# Side-chain changes in a minibinder against alpha-ribazole phosphatase

The target was a bacterial alpha-ribazole phosphatase: MNIYLIRHTSVDVPKGMCYGQSDVPLRSTFEEEAAAVKAGIASIAFDRAYTSPLSRCTRLAEYCGFADAIREPRAMEIDFGDWEMKLFDEIDDPNLQRWYGDYVNVRATNGESFADQYRRVSAFLQEVRHREERNTVVFAHGGVLKCAQIYAGMVRPEEAFNEITPYGGMVRLEF

The starting binder had 64 residues: GMPEPMQRLLKKFLAALAKAMKEEPDGDAGVVMSVAQKYEKGINLYEAGMLPDELDAKADEIFK

In silico complex, binder last:
Amino acid sequence: MNIYLIRHTSVDVPKGMCYGQSDVPLRSTFEEEAAAVKAGIASIAFDRAYTSPLSRCTRLAEYCGFADAIREPRAMEIDFGDWEMKLFDEIDDPNLQRWYGDYVNVRATNGESFADQYRRVSAFLQEVRHREERNTVVFAHGGVLKCAQIYAGMVRPEEAFNEITPYGGMVRLEF
Amino acid sequence: GMPEPMQRLLKKFLAALAKAMKEEPDGDAGVVMSVAQKYEKGINLYEAGMLPDELDAKADEIFK
Repeated sequence: MNIYLIRHTSVDVPKGMCYGQSDVPLRSTFEEEAAAVKAGIASIAFDRAYTSPLSRCTRLAEYCGFADAIREPRAMEIDFGDWEMKLFDEIDDPNLQRWYGDYVNVRATNGESFADQYRRVSAFLQEVRHREERNTVVFAHGGVLKCAQIYAGMVRPEEAFNEITPYGGMVRLEF
Repeated sequence: GMPEPMQRLLKKFLAALAKAMKEEPDGDAGVVMSVAQKYEKGINLYEAGMLPDELDAKADEIFK
């Protein structure tokens, strides 16, 4: 069975802004980017669809014909807690330097670590991979796609962010 | 606190982060994690006993 995870299209936030679970606006190029995503999956017959409940993902899911996609909170981006909607250069929190040295295990203040995100994303993928559907699509986020690649053994955790999945990019897990 | 070789590593990391954030159009958290991954590698090398001068040279290679 296959799980296809798709990163949302580009967002309209200031350069250097920290955001994860904040619901941020999409760029005016949304329809152009979403059309390319829809075209890229047109040949695949999906039996089930999930989406992060954040609007940047639900809008892409709807555009692609999956308005009825199941909203899955475990597919949300990392929660940056107190750092949300602040420029990284303006975060005055000693915990930020600790996080820089070990973002896998150090939680953003009142937020999540990457390990916290991995636990909820892997639990979700574990449920989906044991279902009978042949092809499942998940509209999600860059960090979620990295968690998925780690879960499937495609990348090592310490090398996961060597490459950044582009906006509208897709990864396929095969089980 | 922080040992001088670790202070130099941190300085190199912050410079690399500032450069990467200026060059990338979007996705700043992913860019931050990408550079932070390299910083963690440097920390691990120091903690495993890499000599200060070797660490400085390795850090320059890592943050290229």

The site was rich in aromatic side chains. The binder's second helix lay across the target's Phe80, Phe88, Trp99, Tyr100, Tyr103 and Phe161, with further contacts from the first helix and the connecting loop. Every structure and binding effect described here was predicted by computation, not measured. Each variant was built on the best design so far, the incumbent, and compared with it.

## Gly30 to Asp

Changing Gly30 to Asp in the second helix increased predicted affinity. Glycine had only grazed the target's Phe161 and Ile164. Aspartate rested against Ile164 and formed a salt bridge with target Arg7, despite the like charge of nearby Glu77. Binder Asp28 also gained a hydrogen bond to target Tyr167. Filling this space with a side chain probably helped, and the variant became the incumbent.

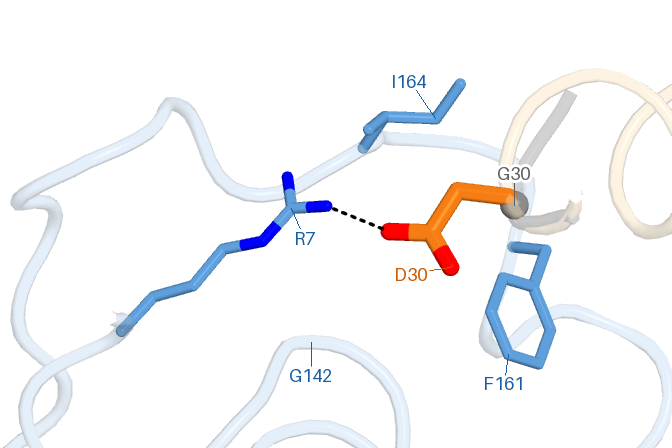
Gly30 to Asp, old residue in gray and new in orange, with target Arg7, Phe161 and Ile164 in blue. The close-ups each come from a single predicted structure, whose polar contacts are dashed; the text counts only contacts that most of the models share.

## Asp26 to His and Tyr39 to Leu

Together, Asp26 to His and Tyr39 to Leu made a far poorer predicted binder. In the loop, Asp26 had paired with target Arg27 and touched Tyr167, while Tyr39 in the second helix had covered target Tyr100 and Gly101. The variant could not be placed reliably, and either change might have been responsible.

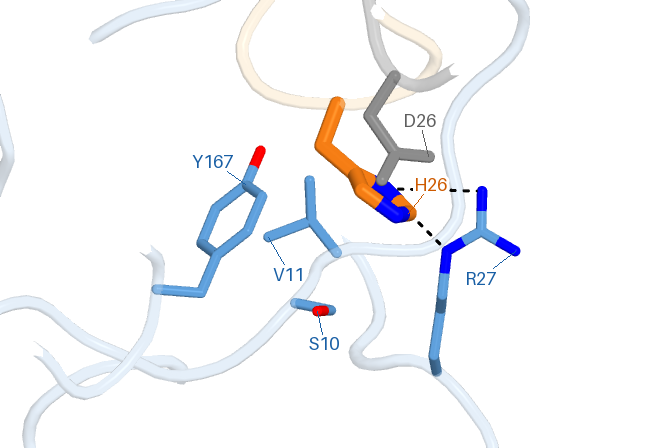
Asp26 to His, with target Arg27 and Tyr167.

## Val32 to Ile

Predicted affinity decreased sharply on changing Val32 to Ile. Valine had nestled among the target's Phe88, Trp99 and Tyr100, whereas isoleucine yielded no trustworthy complex. Those rings may have left no room for even one more carbon.

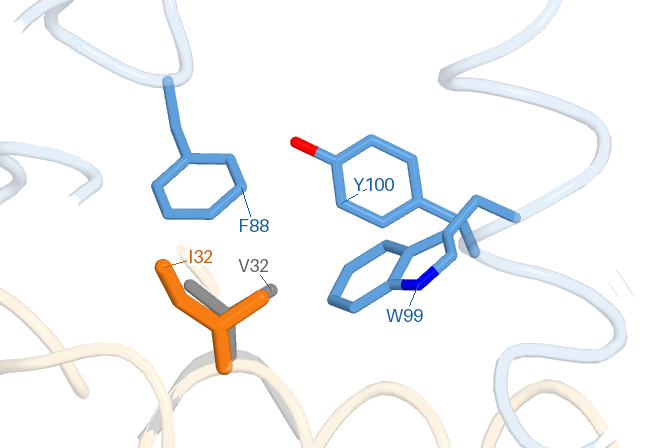
Val32 to Ile, with target Phe88, Trp99 and Tyr100.

## Ile43 to Val

Ile43 to Val, further along the second helix, was far inferior by the score. Isoleucine had reached target Gly101, but valine kept no steady contact, and binder Met33 lost touch with target Tyr103. The longer side chain may have been needed to reach the backbone that glycine leaves exposed.

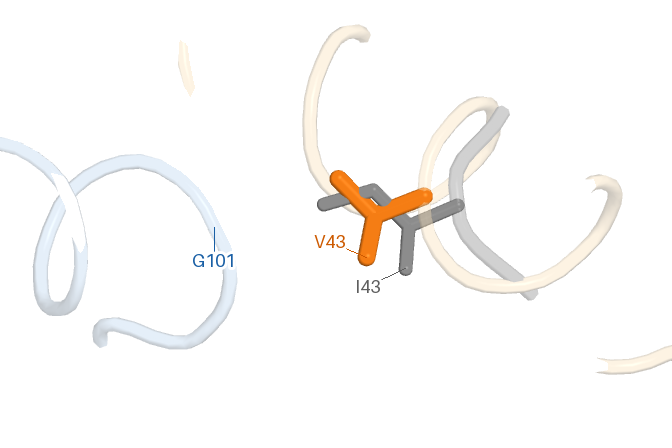
Ile43 to Val, with target Gly101.

## Glu40 to Ser

Changing Glu40 to Ser greatly decreased predicted affinity. Glutamate had sat near the like charge of target Asp102, so the contacts did not explain the loss, and the variant's placement was uncertain. Serine's weak helix preference may have unsettled the second helix.

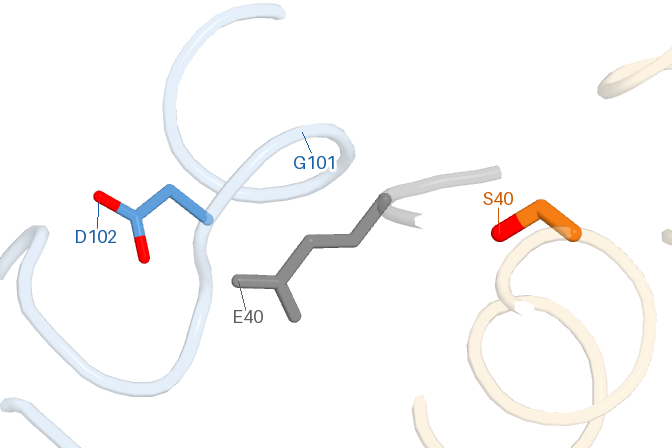
Glu40 to Ser, overlaid on the earlier design's pose, with target Gly101 and Asp102.

## Leu17 to Val and Val32 to Phe

The variant combining Leu17 to Val with Val32 to Phe was a much poorer predicted binder. Both original residues had touched target Tyr100, one from each helix, and no dependable arrangement emerged without them. Crowding at position 32 would fit the isoleucine result, although shortening residue 17 could also have mattered.

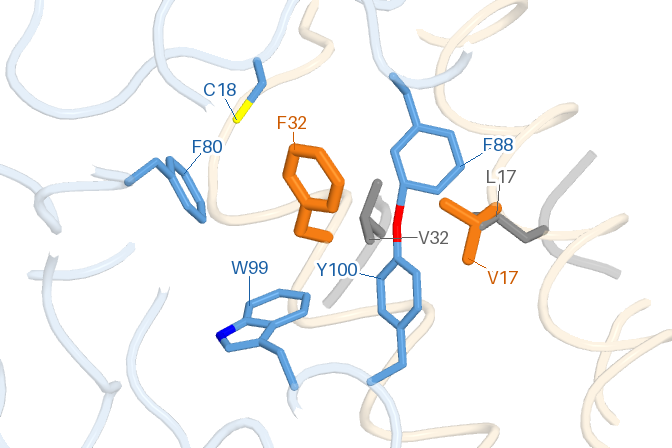
Leu17 to Val and Val32 to Phe, with target Phe88, Trp99 and Tyr100.

## Pro25 to Glu

In the loop, Pro25 to Glu was inferior by the score. Proline had merely brushed target Lys15, and glutamate made only glancing contact with Lys15 and Arg27. These contacts explained little; perhaps proline's rigidity had steadied the loop.

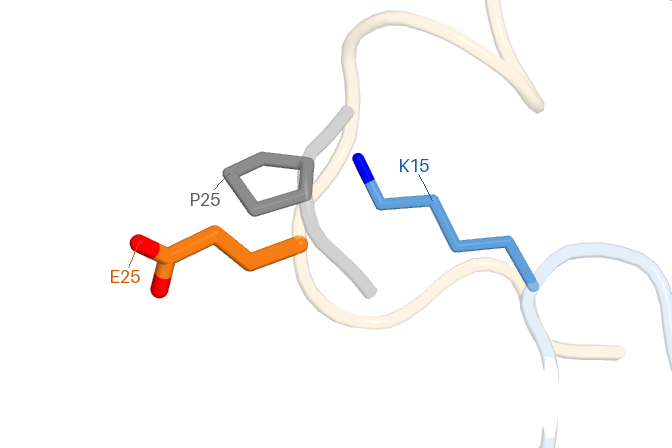
Pro25 to Glu, with target Lys15.

## Leu10 to Tyr

Predicted affinity increased greatly with Leu10 to Tyr in the first helix. Where leucine had hardly reached target Gln97, tyrosine lay against both Gln97 and Tyr100, and binder Val31 gained contact with target Ile164. The broad ring plausibly covered this patch more fully. This variant became the incumbent, carrying Tyr10 and Asp30.

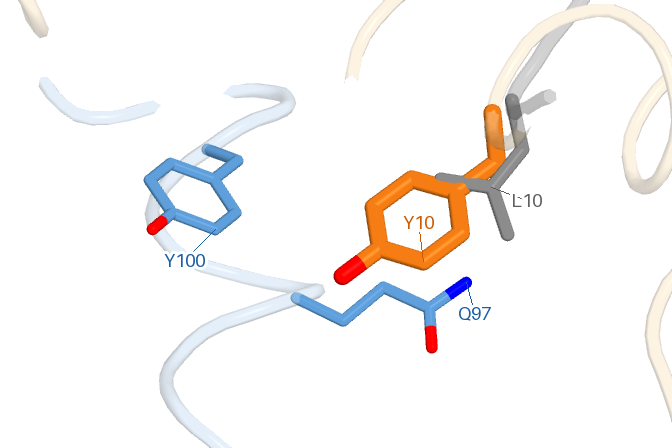
Leu10 to Tyr, with target Gln97 and Tyr100.

## Val31 to Tyr and Gln37 to Val

Pairing Val31 to Tyr with Gln37 to Val gave a far poorer predicted binder. Position 31 still touched target Ile164. At position 37, valine lay against target Tyr103 and Phe161 but lacked glutamine's hydrogen bonds to Tyr103, Asn162 and the backbone of Ala160 and Phe161. Binder Ser34 also let go of Phe161. The cost could not be assigned to either second-helix change alone.

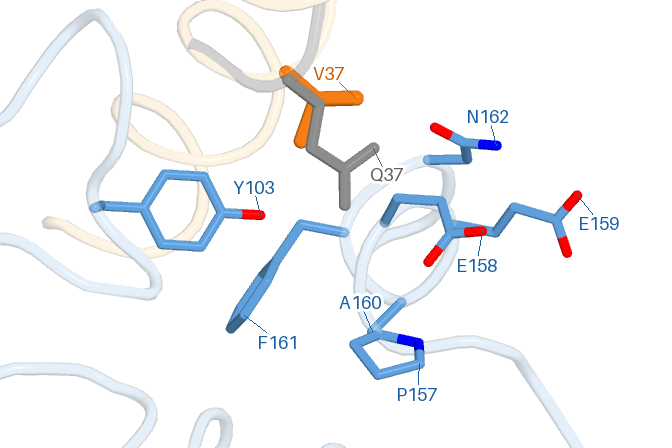
Gln37 to Val, with target Tyr103 and Pro157 through Asn162.

## Met21 to Lys

Met21 to Lys, in the first helix, decreased predicted affinity. It traded contact with target Gly16 for a salt bridge to Asp89, while binder Lys22 and Glu24 lost their backbone hydrogen bonds to target Lys15. A positive charge so near Lys15 may have disturbed more than the new pairing repaid.

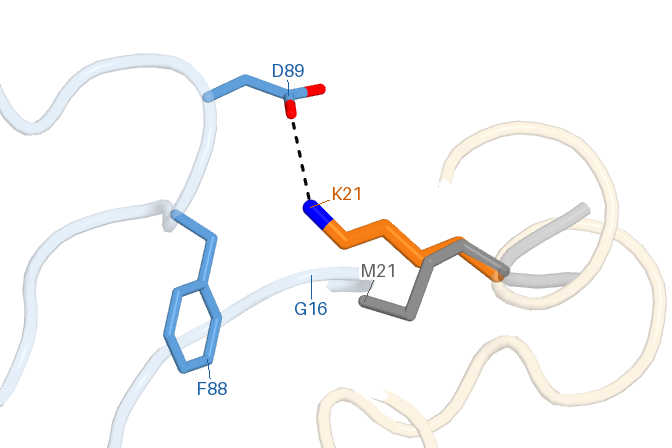
Met21 to Lys, with target Gly16, Phe88 and Asp89.

## Phe13 to Trp

By the score, Phe13 to Trp was far inferior. Phenylalanine had leaned on target Tyr100 from the first helix, and with tryptophan no convincing binding position was found. The larger ring system probably did not fit.

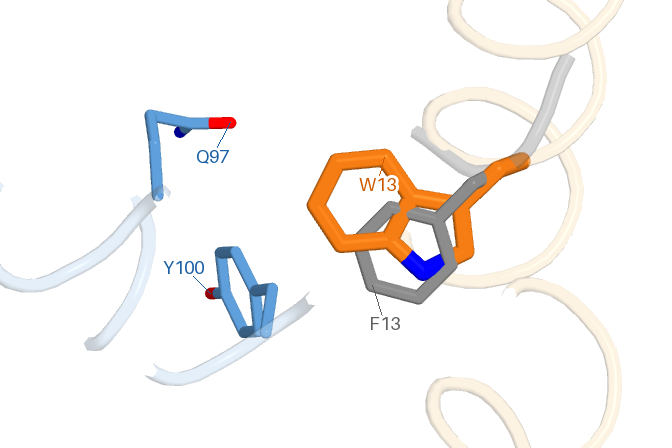
Phe13 to Trp, with target Gln97 and Tyr100.

## Gly27 to Tyr and Glu40 to Arg

Gly27 to Tyr and Glu40 to Arg together produced a better predicted binder. Tyr27 kept the loop's backbone hydrogen bond to target Gly16 and added packing against Lys15 and Gly16. Arg40 removed the like charge beside target Asp102 and hydrogen-bonded to the backbone of Gly101. Binder Tyr10, meanwhile, slipped off target Tyr100. Either change could have supplied the gain, and both entered the incumbent.

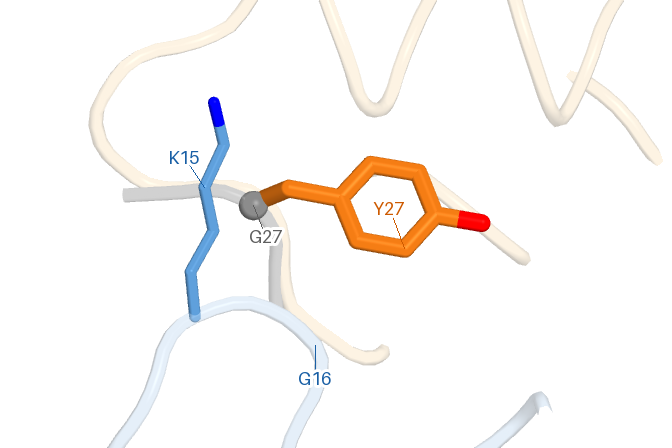
Gly27 to Tyr, with target Lys15 and Gly16.

## Tyr10 to Thr

Tyr10 to Thr left predicted affinity about the same. Threonine scarcely reached target Gln97, where tyrosine had rested, but binder Tyr39 gained a hydrogen bond to it. Having already left target Tyr100, the ring may have become dispensable. The incumbent kept Tyr10.

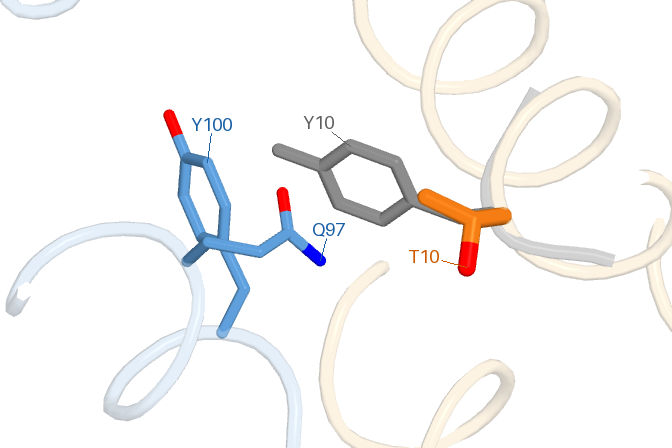
Tyr10 to Thr, with target Gln97 and Tyr100.

## Gln37 to Thr

Changing Gln37 to Thr made a comparable predicted binder. Glutamine's hydrogen bonds to the target loop spanning Glu158 to Asn162 gave way to hydrogen bonding with target Tyr103. That network was apparently not essential, though Gln37 stayed in the incumbent.

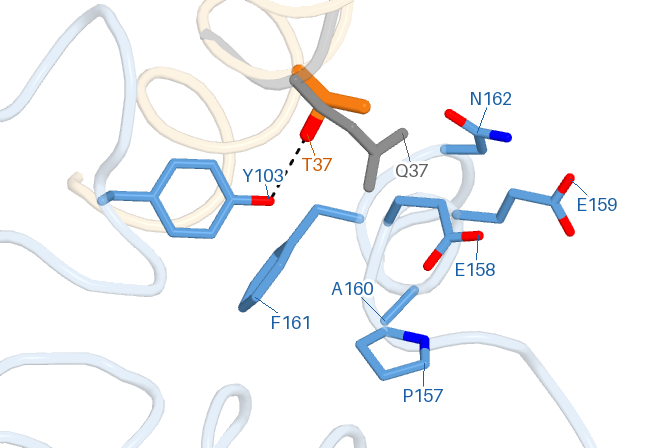
Gln37 to Thr, with target Tyr103 and Pro157 through Asn162.

## Asp30 to Glu

Asp30 to Glu was roughly level by the score. The longer acid lost the salt bridge to target Arg7 but escaped Glu77, hydrogen-bonded to Thr165 and remained against Phe161 and Ile164. Gains and losses seemed to balance, and Asp30 was retained.

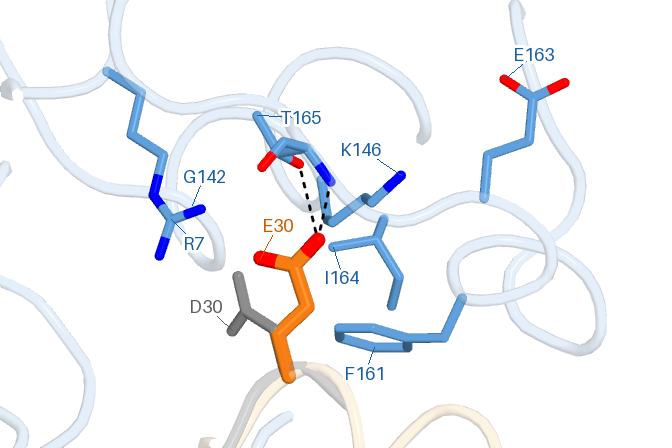
Asp30 to Glu, with target Arg7, Phe161, Ile164 and Thr165.

## Ala29 to Thr and Asp30 to Tyr

Predicted affinity hardly moved with Ala29 to Thr plus Asp30 to Tyr. Threonine, like alanine, sat against target Phe80 and Phe88. Tyrosine replaced the salt bridge with packing against target Arg7, stayed on Phe161 and Ile164, and hydrogen-bonded to Glu77 and the backbone of Gly142 and Gly143. This suggested that position 30 did not require a charge. Neither change was carried forward.

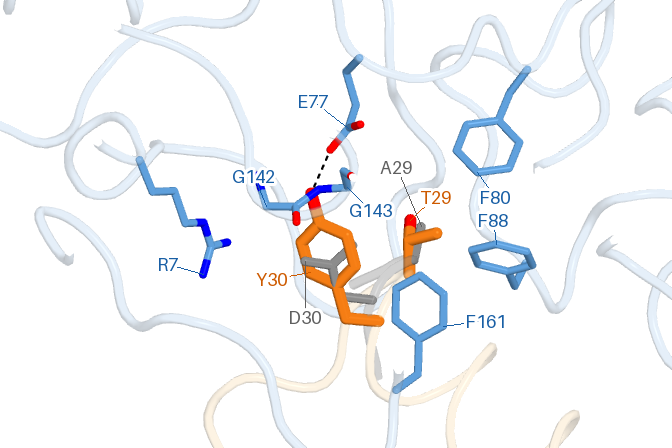
Ala29 to Thr and Asp30 to Tyr, with target Arg7, Glu77, Phe80 and Phe88.

## Met21 to Asp

With Met21 to Asp, predicted affinity was essentially unchanged. Aspartate kept the backbone hydrogen bond to target Lys15 and exchanged packing against Lys15 and Gly16 for a salt bridge to that lysine. Repulsion from target Asp89 may have offset any benefit. The incumbent kept Met21.

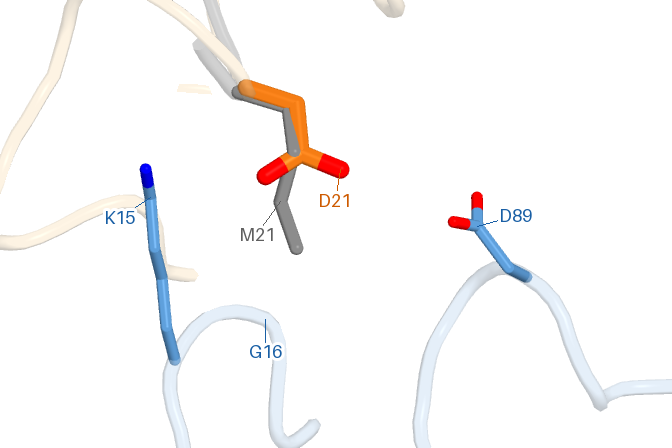
Met21 to Asp, with target Lys15, Gly16 and Asp89.

## The final design and what the predictions favored

The best design combined Leu10 to Tyr, Gly27 to Tyr, Gly30 to Asp and Glu40 to Arg, and was a far better predicted binder than the start: GMPEPMQRLYKKFLAALAKAMKEEPDYDADVVMSVAQKYRKGINLYEAGMLPDELDAKADEIFK

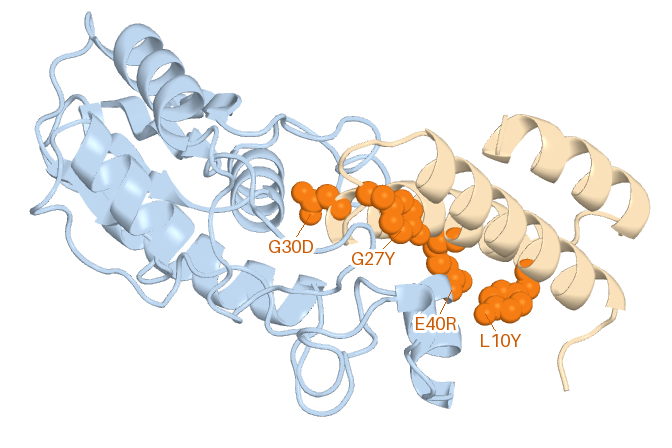
The final complex, target in pale blue and binder in pale orange, with side chains that differ from the start as orange spheres.

The predictions favored a closely fitted hydrophobic face against the target's aromatic patch. On the binder, that meant a compact valine at 32, phenylalanine at 13 against target Tyr100, and isoleucine at 43 to reach target Gly101. The binder's Leu17, Ala29, Met33, Ala36 and Tyr39 completed this face, though none was tested alone.

Around it, the predictions allowed more variety. Binder position 30 did better with aspartate than glycine, and other side chains able to pack and hydrogen-bond served similarly. Position 37 accepted glutamine or threonine, both polar. Tyrosine beat leucine at 10, although threonine later matched it, and Tyr27 with Arg40 was favored as a pair.

The predictions disfavored extra bulk at binder positions 13 and 32, a shorter side chain at 43, serine at 40, lysine at 21 and glutamate in place of Pro25. On the hydrophobic face, even one carbon more or less could carry a large predicted cost.